Target, the HTH hxlR-type domain-containing protein of Thermogymnomonas acidicola: MRGSREKSCYVEFEGTQVCIDPFLPGLRVLGLKYSAQILILLGKDIGIRNFNEISRDIPEAGRVLLASRLRDLEKQGLIERRAEGGHIQYSLTEKGRLVREALIRLIMVL

Starting design, a 73-residue minibinder: HMSPAEIEHMVGVFIDLVEEAEDEGQIREAIEDTVNHFLNAPDAFDKFIARLRQTPYAHLAGRFEKRAREKRQ

Folding the sequences together gives this model.
């Protein structure tokens, strides 16, 4: 709910108050199928992938769902799209790199 | 089930798939998968088609409608 701040959503973490809003769009998108896997993949090597490269590296994902997730991540500012030479290239934003690092640490303890 | 924003999203998804397709087989697959996405939402499918007709890929709308008819049989 979200034209206003709700203090009841706050938890303290390392001296900082963090609001855990279940309707935070970025958090919701991270919970969708393949979001974390895409972000982790895009941080490897040179950090730029076209759609077909991502599709080959996540072969269990159908192409529609994968393309849908990439647009979700872009809307949240986690990846960026550039159309070069008639092909879409994907890379992490600065925000996306930070989220990727957190996801890797999370995965290491699961 | 689907909001207008979700329909806009799926138009963009389909356009991405067509633009990235390496051959006709991938275009056919994109149409198939997209029709399947709308199987339980015929009103949303009609709106998707209407929006697709307002894009440079309007010529593909007939292929969607043909495929959807085939699946209803």
């Amino acid at each position: 709910m979200r034209g206003s701040r709700e203090k009841s959503c706050y938890v303290e973490f390392e001296g900082t108050q963090v609001c855990i809003d279940p309707f935070l769009p970025g958090l919701r998108v991270l919970g969708l199928k393949y979001s974390a896997q895409i972000l982790i993949l895009l941080g490897k090597d040179i950090g730029i992938r076209n759609f077909n490269e991502i599709s080959r590296d996540i072969p269990e994902a159908g192409r529609v769902l994968l393309a849908s997730r990439l647009r979700d991540l872009e809307k949240q500012g986690l990846i960026e799209r550039r159309a070069e030479g008639g092909h879409i290239q994907y890379s992490l934003t600065e925000k996306g790199r930070l989220v990727r690092e957190a996801l890797i640490r999370l995965i290491m303890v699961l | 089930h689907m909001s207008p924003a979700e329909i806009e999203h799926m138009v963009g998804v389909f356009i991405d798939l067509v633009e990235e397709a390496e051959d006709e087989g991938q275009i056919r697959e994109a149409i198939e998968d997209t029709v399947n996405h709308f199987l339980n939402a015929p009103d949303a499918f009609d709106k998707f088609i209407a929006r697709l007709r307002q894009t440079p890929y309007a010529h593909l709308a007939g292929r969607f409608e043909k495929r959807a008819r085939e699946k209803r049989q």

The site spans helical target residues, including F51, N52, R63, V64, A67, S68 and R71, and the strand residues R81, I88 and Y90. Binder helix 1 supplies most of the starting interface, with V13 and L17 against target V64 and A67, and D16 paired with target R71 and R81. All structures and effects on binding come from a prediction model, not from measurement.

## Design 1

M10L, L17A and A30V together score below the starting design, which remains the parent. A17 loses the leucine's contacts with target F51 and A67. V30 reaches target R63 and V64 from helix 2, but apparently does not make up for the smaller side chain.

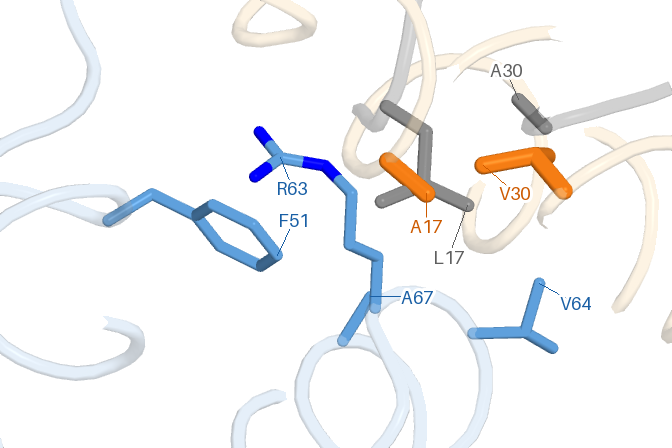
L17A and A30V near target F51, R63, V64 and A67, with old side chains gray, new ones orange and target residues blue. Throughout, dashed lines are the polar contacts of just the one model drawn; the description keeps to bonds found in a majority of the models.

## Design 2

With the loop replacements E22K and Y57H, the modelled interaction gets stronger, and both carry forward. K22 rests against target N52 without the former hydrogen bond, while binder position 57 stays off the interface. The benefit may be indirect, as binder E19 and E20 gain salt bridges to target R81.

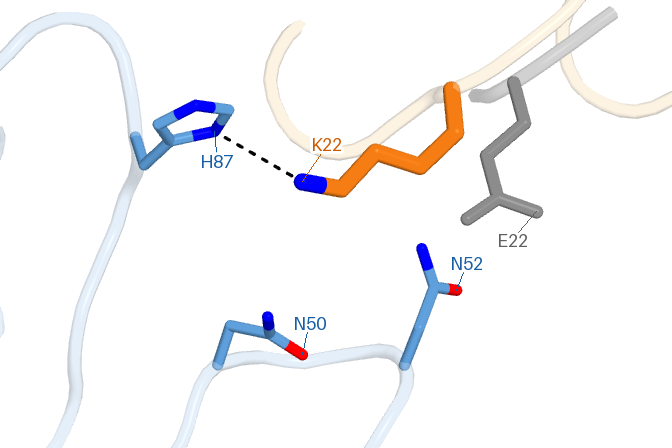
E22K near target N50, N52 and H87.

## Design 3

M10D, G12E and Q26R make binding far less likely, by the model, and are dropped. The binder has no reliable placement. Q26 hydrogen-bonds to target N52 and R63 in the parent, so arginine may meet charge repulsion, though the new acids could also contribute.

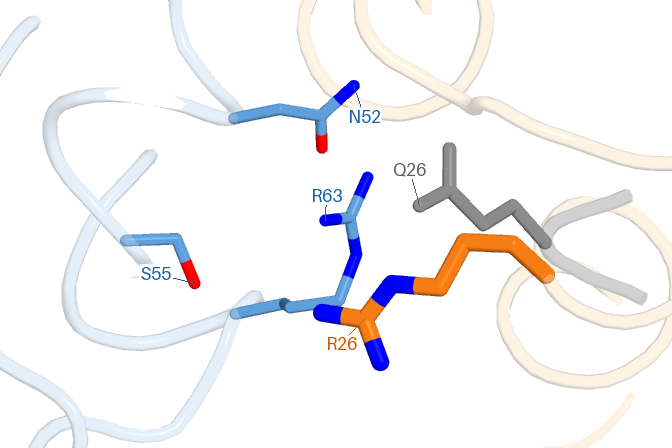
Q26R, laid onto the parent's pose, near target N52, S55 and R63.

## Design 4

G12E, V13G and F14M score far below the parent, which is retained. The model cannot place this binder confidently. Glycine removes the side chain that meets target A67, S68 and R71 and may destabilize helix 1, while methionine replaces a ring lying against target V64.

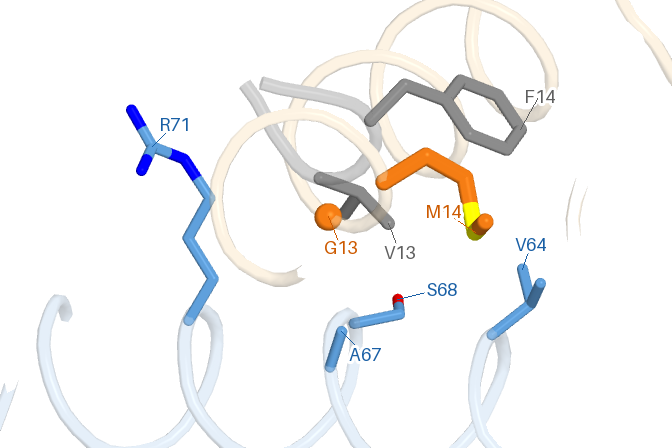
V13G and F14M near target V64, A67, S68 and R71.

## Design 5

H9K and K22L weaken the modelled interaction and are not kept. K9 preserves a hydrogen bond to target S68 and pairs with target D72, and L22 still touches target N52. However, binder E19 and E20 lose their salt bridges to target R81, which may outweigh the new pair.

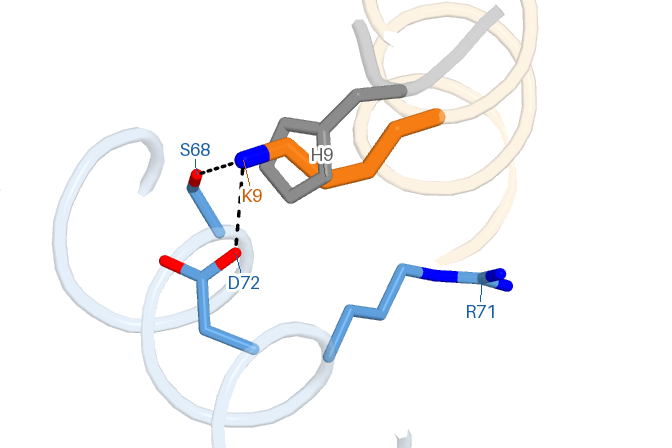
H9K near target S68, R71 and D72.

## Design 6

The design carrying V13I and E20Y scores far below the parent and is discarded. Y20 lies against target F51, I88 and Y90 but cannot form the salt bridge to target R81. Despite its greater size, I13 loses contact with target A67 and R71, suggesting that the added bulk unseats the helix.

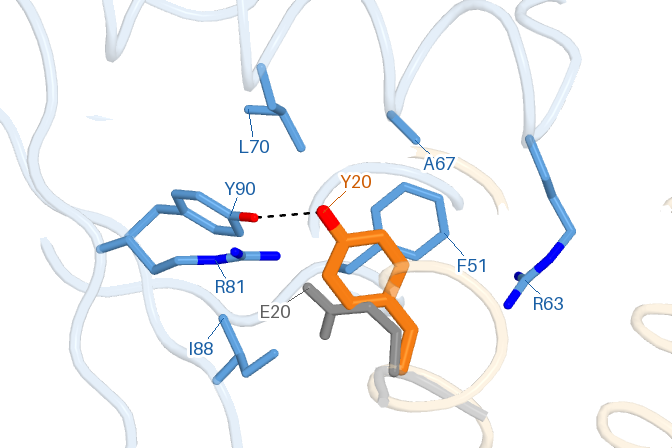
E20Y near target F51, R81, I88 and Y90.

## Design 7

With H9D, E19T and K22G, the modelled interaction gets much weaker, so the parent stands. D9 exchanges contacts with target S68 and R71 for a salt bridge to target K75. Binder positions 19 and 20 no longer pair with target R81, and G22 leaves target N52, so the cost is probably spread along the interface.

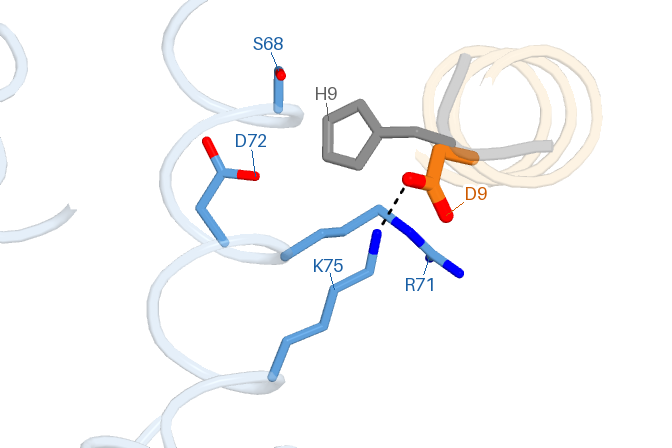
H9D near target S68, R71, D72 and K75.

## Design 8

D16F, Q26E and D33A score level with the parent and are not adopted. F16 gives up salt bridges to target R71 and R81 but reaches target F51 and A67. E26 pairs with target R63, while A33 only grazes target V64. Gains and losses appear to cancel.

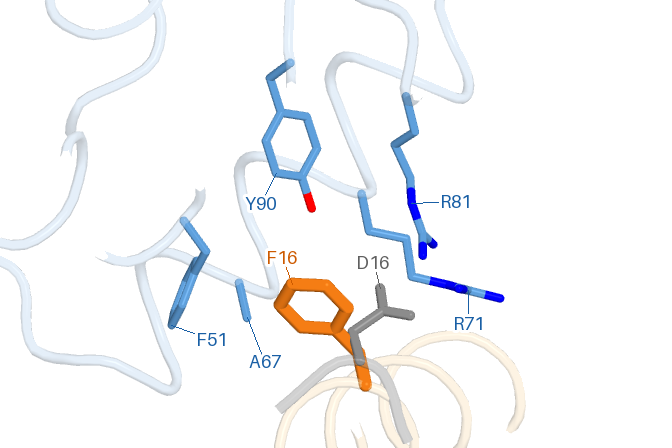
D16F near target F51, A67, R71 and R81.

## Design 9

G12D, E20L and K22E yield a design more likely to bind, by the model, and it becomes the parent. D12 settles against target R71, and the restored E22 hydrogen-bonds to target N52. L20 keeps contact with target F51 and I88 without the glutamate's polar bonds. Binder H9 also gains a hydrogen bond to target K75, but no single replacement can be credited.

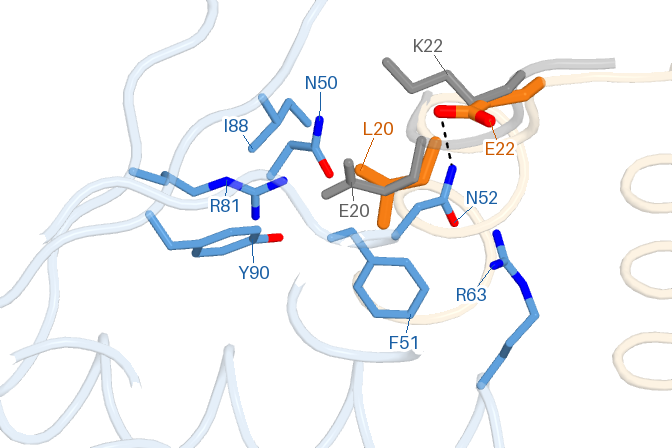
E20L and K22E near target F51, N52, R81 and I88.

## Design 10

Introducing D16Y, E19Y and Q26W weakens the modelled interaction, leaving the parent in place. Y16 trades salt bridges for packing and hydrogen bonds to target E74 and Y90, W26 reaches target F51, and Y19 hardly engages. Binder H9 loses its bonds to target S68 and K75, perhaps because the large rings shift the helix.

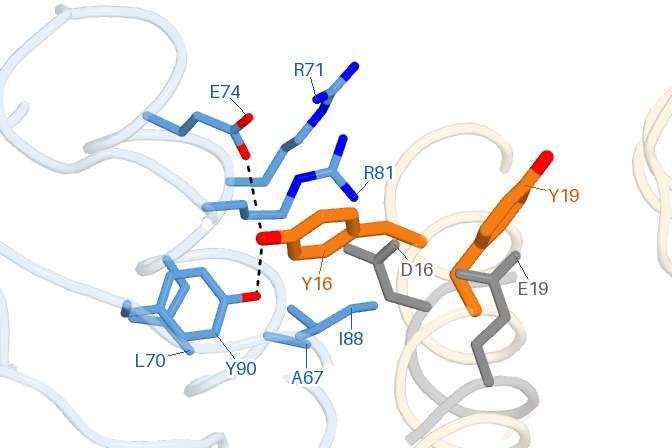
D16Y and E19Y near target R71, E74, R81, I88 and Y90.

## Design 11

L17R and Q26R score far below the parent and are rejected. No dependable bound arrangement emerges. L17 normally sits among target F51, R63, V64 and A67, so the likely problems are a charge in a largely nonpolar patch and two arginines close to target R63.

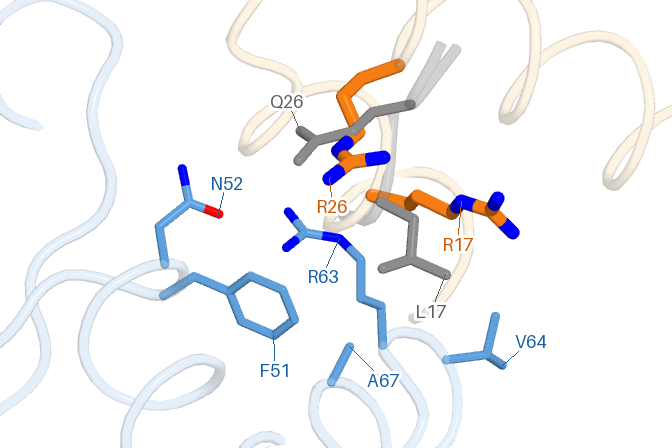
L17R and Q26R near target F51, R63, V64 and A67.

## Design 12

D16S, L20D and D23N score above the parent and carry forward. D20 keeps the contacts with target F51 and I88 while adding a salt bridge to target R81 and a hydrogen bond to target Y90, a plausible source of the gain. S16 hydrogen-bonds to target R71, and binder E19 again pairs with target R81. N23 makes no lasting contact.

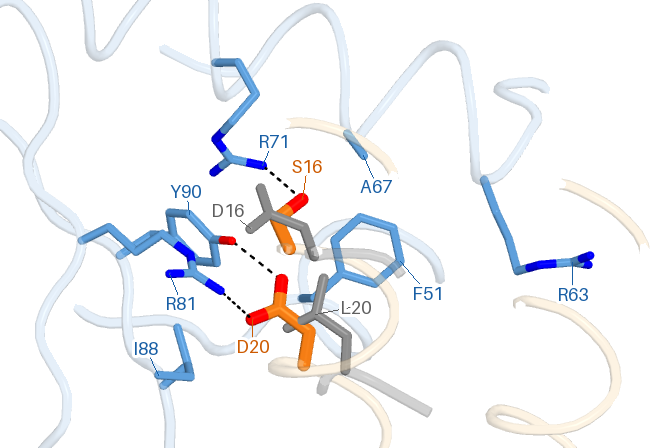
L20D and D16S near target F51, R71, R81, I88 and Y90.

## Design 13

With D12S, V13A and E29M, the model finds binding far less likely, and the parent is kept. M29 touches target R63 but loses the salt bridge. S12 meets target R71, and A13 offers less nonpolar surface to target A67 and S68. Lost charge pairing and thinner packing may both matter.

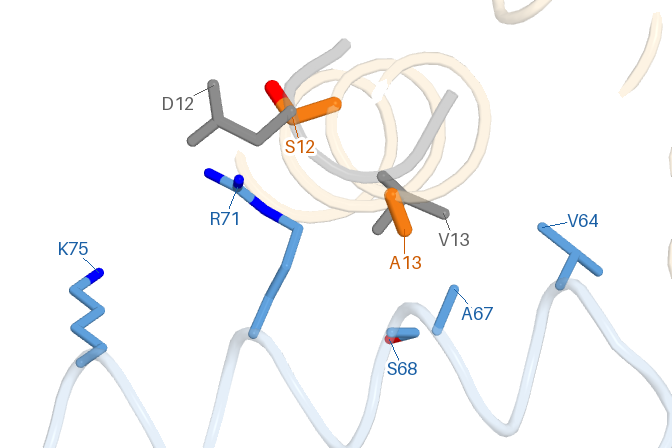
V13A and D12S near target A67, S68, R71 and K75.

## Design 14

H9D, D20E and E22T greatly weaken the modelled interaction and are dropped. D9 pairs with target R71 and K75 but leaves target S68. E20 keeps its polar bonds without packing against target Y90, and T22 loses the bond to target N50. Extra salt bridges apparently cannot replace this fit.

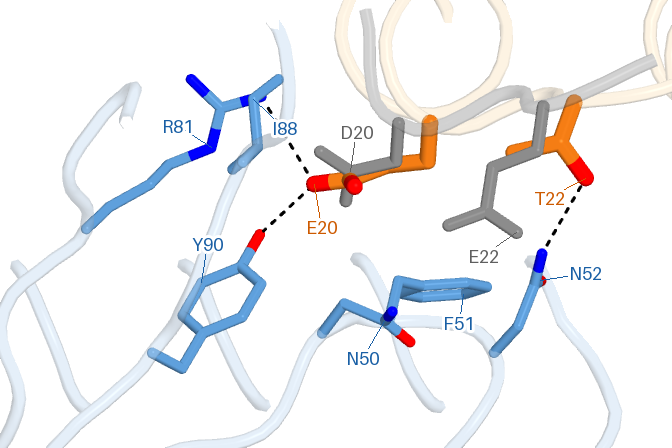
D20E and E22T near target N50, N52, R81 and Y90.

## Design 15

F14I with Q26Y scores far below the parent, which stays. I14 still meets target V64, but Y26 and binder E22 both lack the parent's hydrogen bonds to target N52. The ring may disturb this polar cluster, although binder L17 also loses contact with target V64.

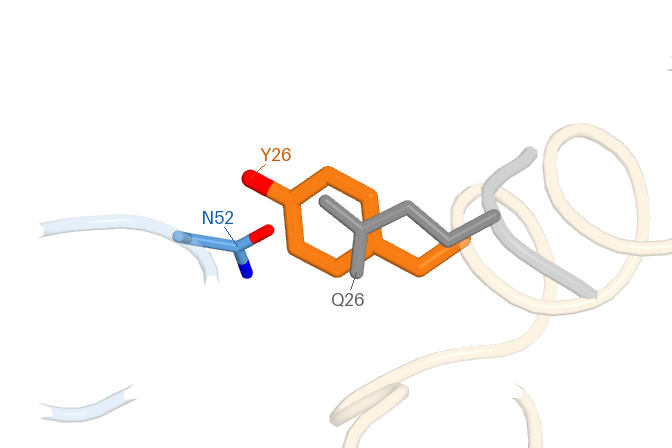
Q26Y beside target N52.

## Design 16

E22Q and E29A leave the modelled interaction essentially unchanged and are not carried forward. Q22 bonds to target N52 but not N50, and A29 gives up the salt bridge to target R63. Both lost contacts seem dispensable, which argues against them as the main causes in designs 13 and 14.

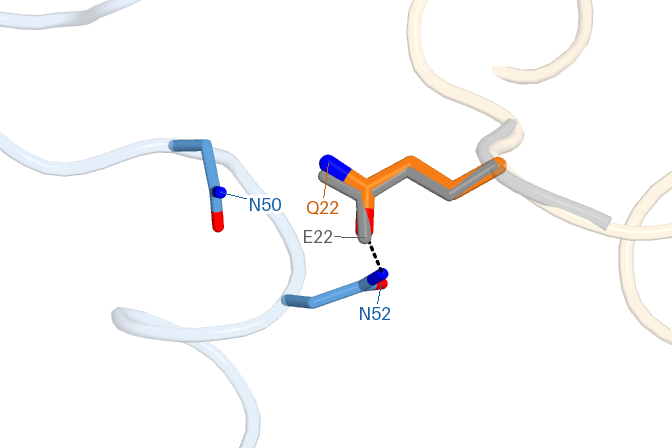
E22Q near target N50 and N52.

## Design 17

D20E, E22Q and D33E make binding less likely, by the model, so the parent remains. E20 again keeps its bonds to target R81 and Y90 but loses packing against the latter. Q22 still bonds to target N52, and E33 still touches target V64. Because design 16 tolerates E22Q, the longer acid at position 20 is the leading suspect, though it is not isolated.

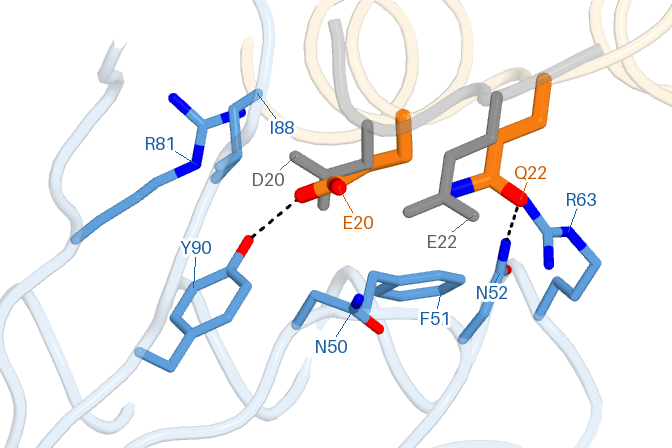
D20E and E22Q near target N50, N52, R81 and Y90.

## Final design and target preferences

Design 12 is the best overall: HMSPAEIEHMVDVFISLVEDAENEGQIREAIEDTVNHFLNAPDAFDKFIARLRQTPHAHLAGRFEKRAREKRQ

It carries G12D, D16S, E20D, D23N and Y57H, scores far above the start and has a confidently predicted interface.

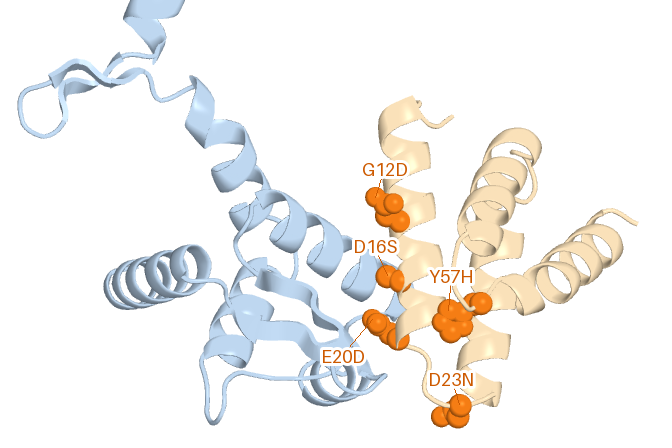
The final complex, with the target pale blue, the binder pale orange and side chains that differ from the start as orange spheres.

The predictions favor a helix with a nonpolar center: binder V13, F14 and L17 covering the patch around target V64 and A67. At one end, they favor histidine at position 9, bonded to target S68 and K75. At the other, the short acid D20 fits against target F51, I88 and Y90 and joins binder E19 in pairing with target R81. Serine suffices at position 16 to engage target R71, and polar side chains at 22 and 26 suit target N52.

Since replacements come in groups, these preferences are inferences. The predictions argue against shrinking binder V13 or L17, placing charge at 9 or 17, lengthening D20, or putting arginine or an aromatic ring at 26.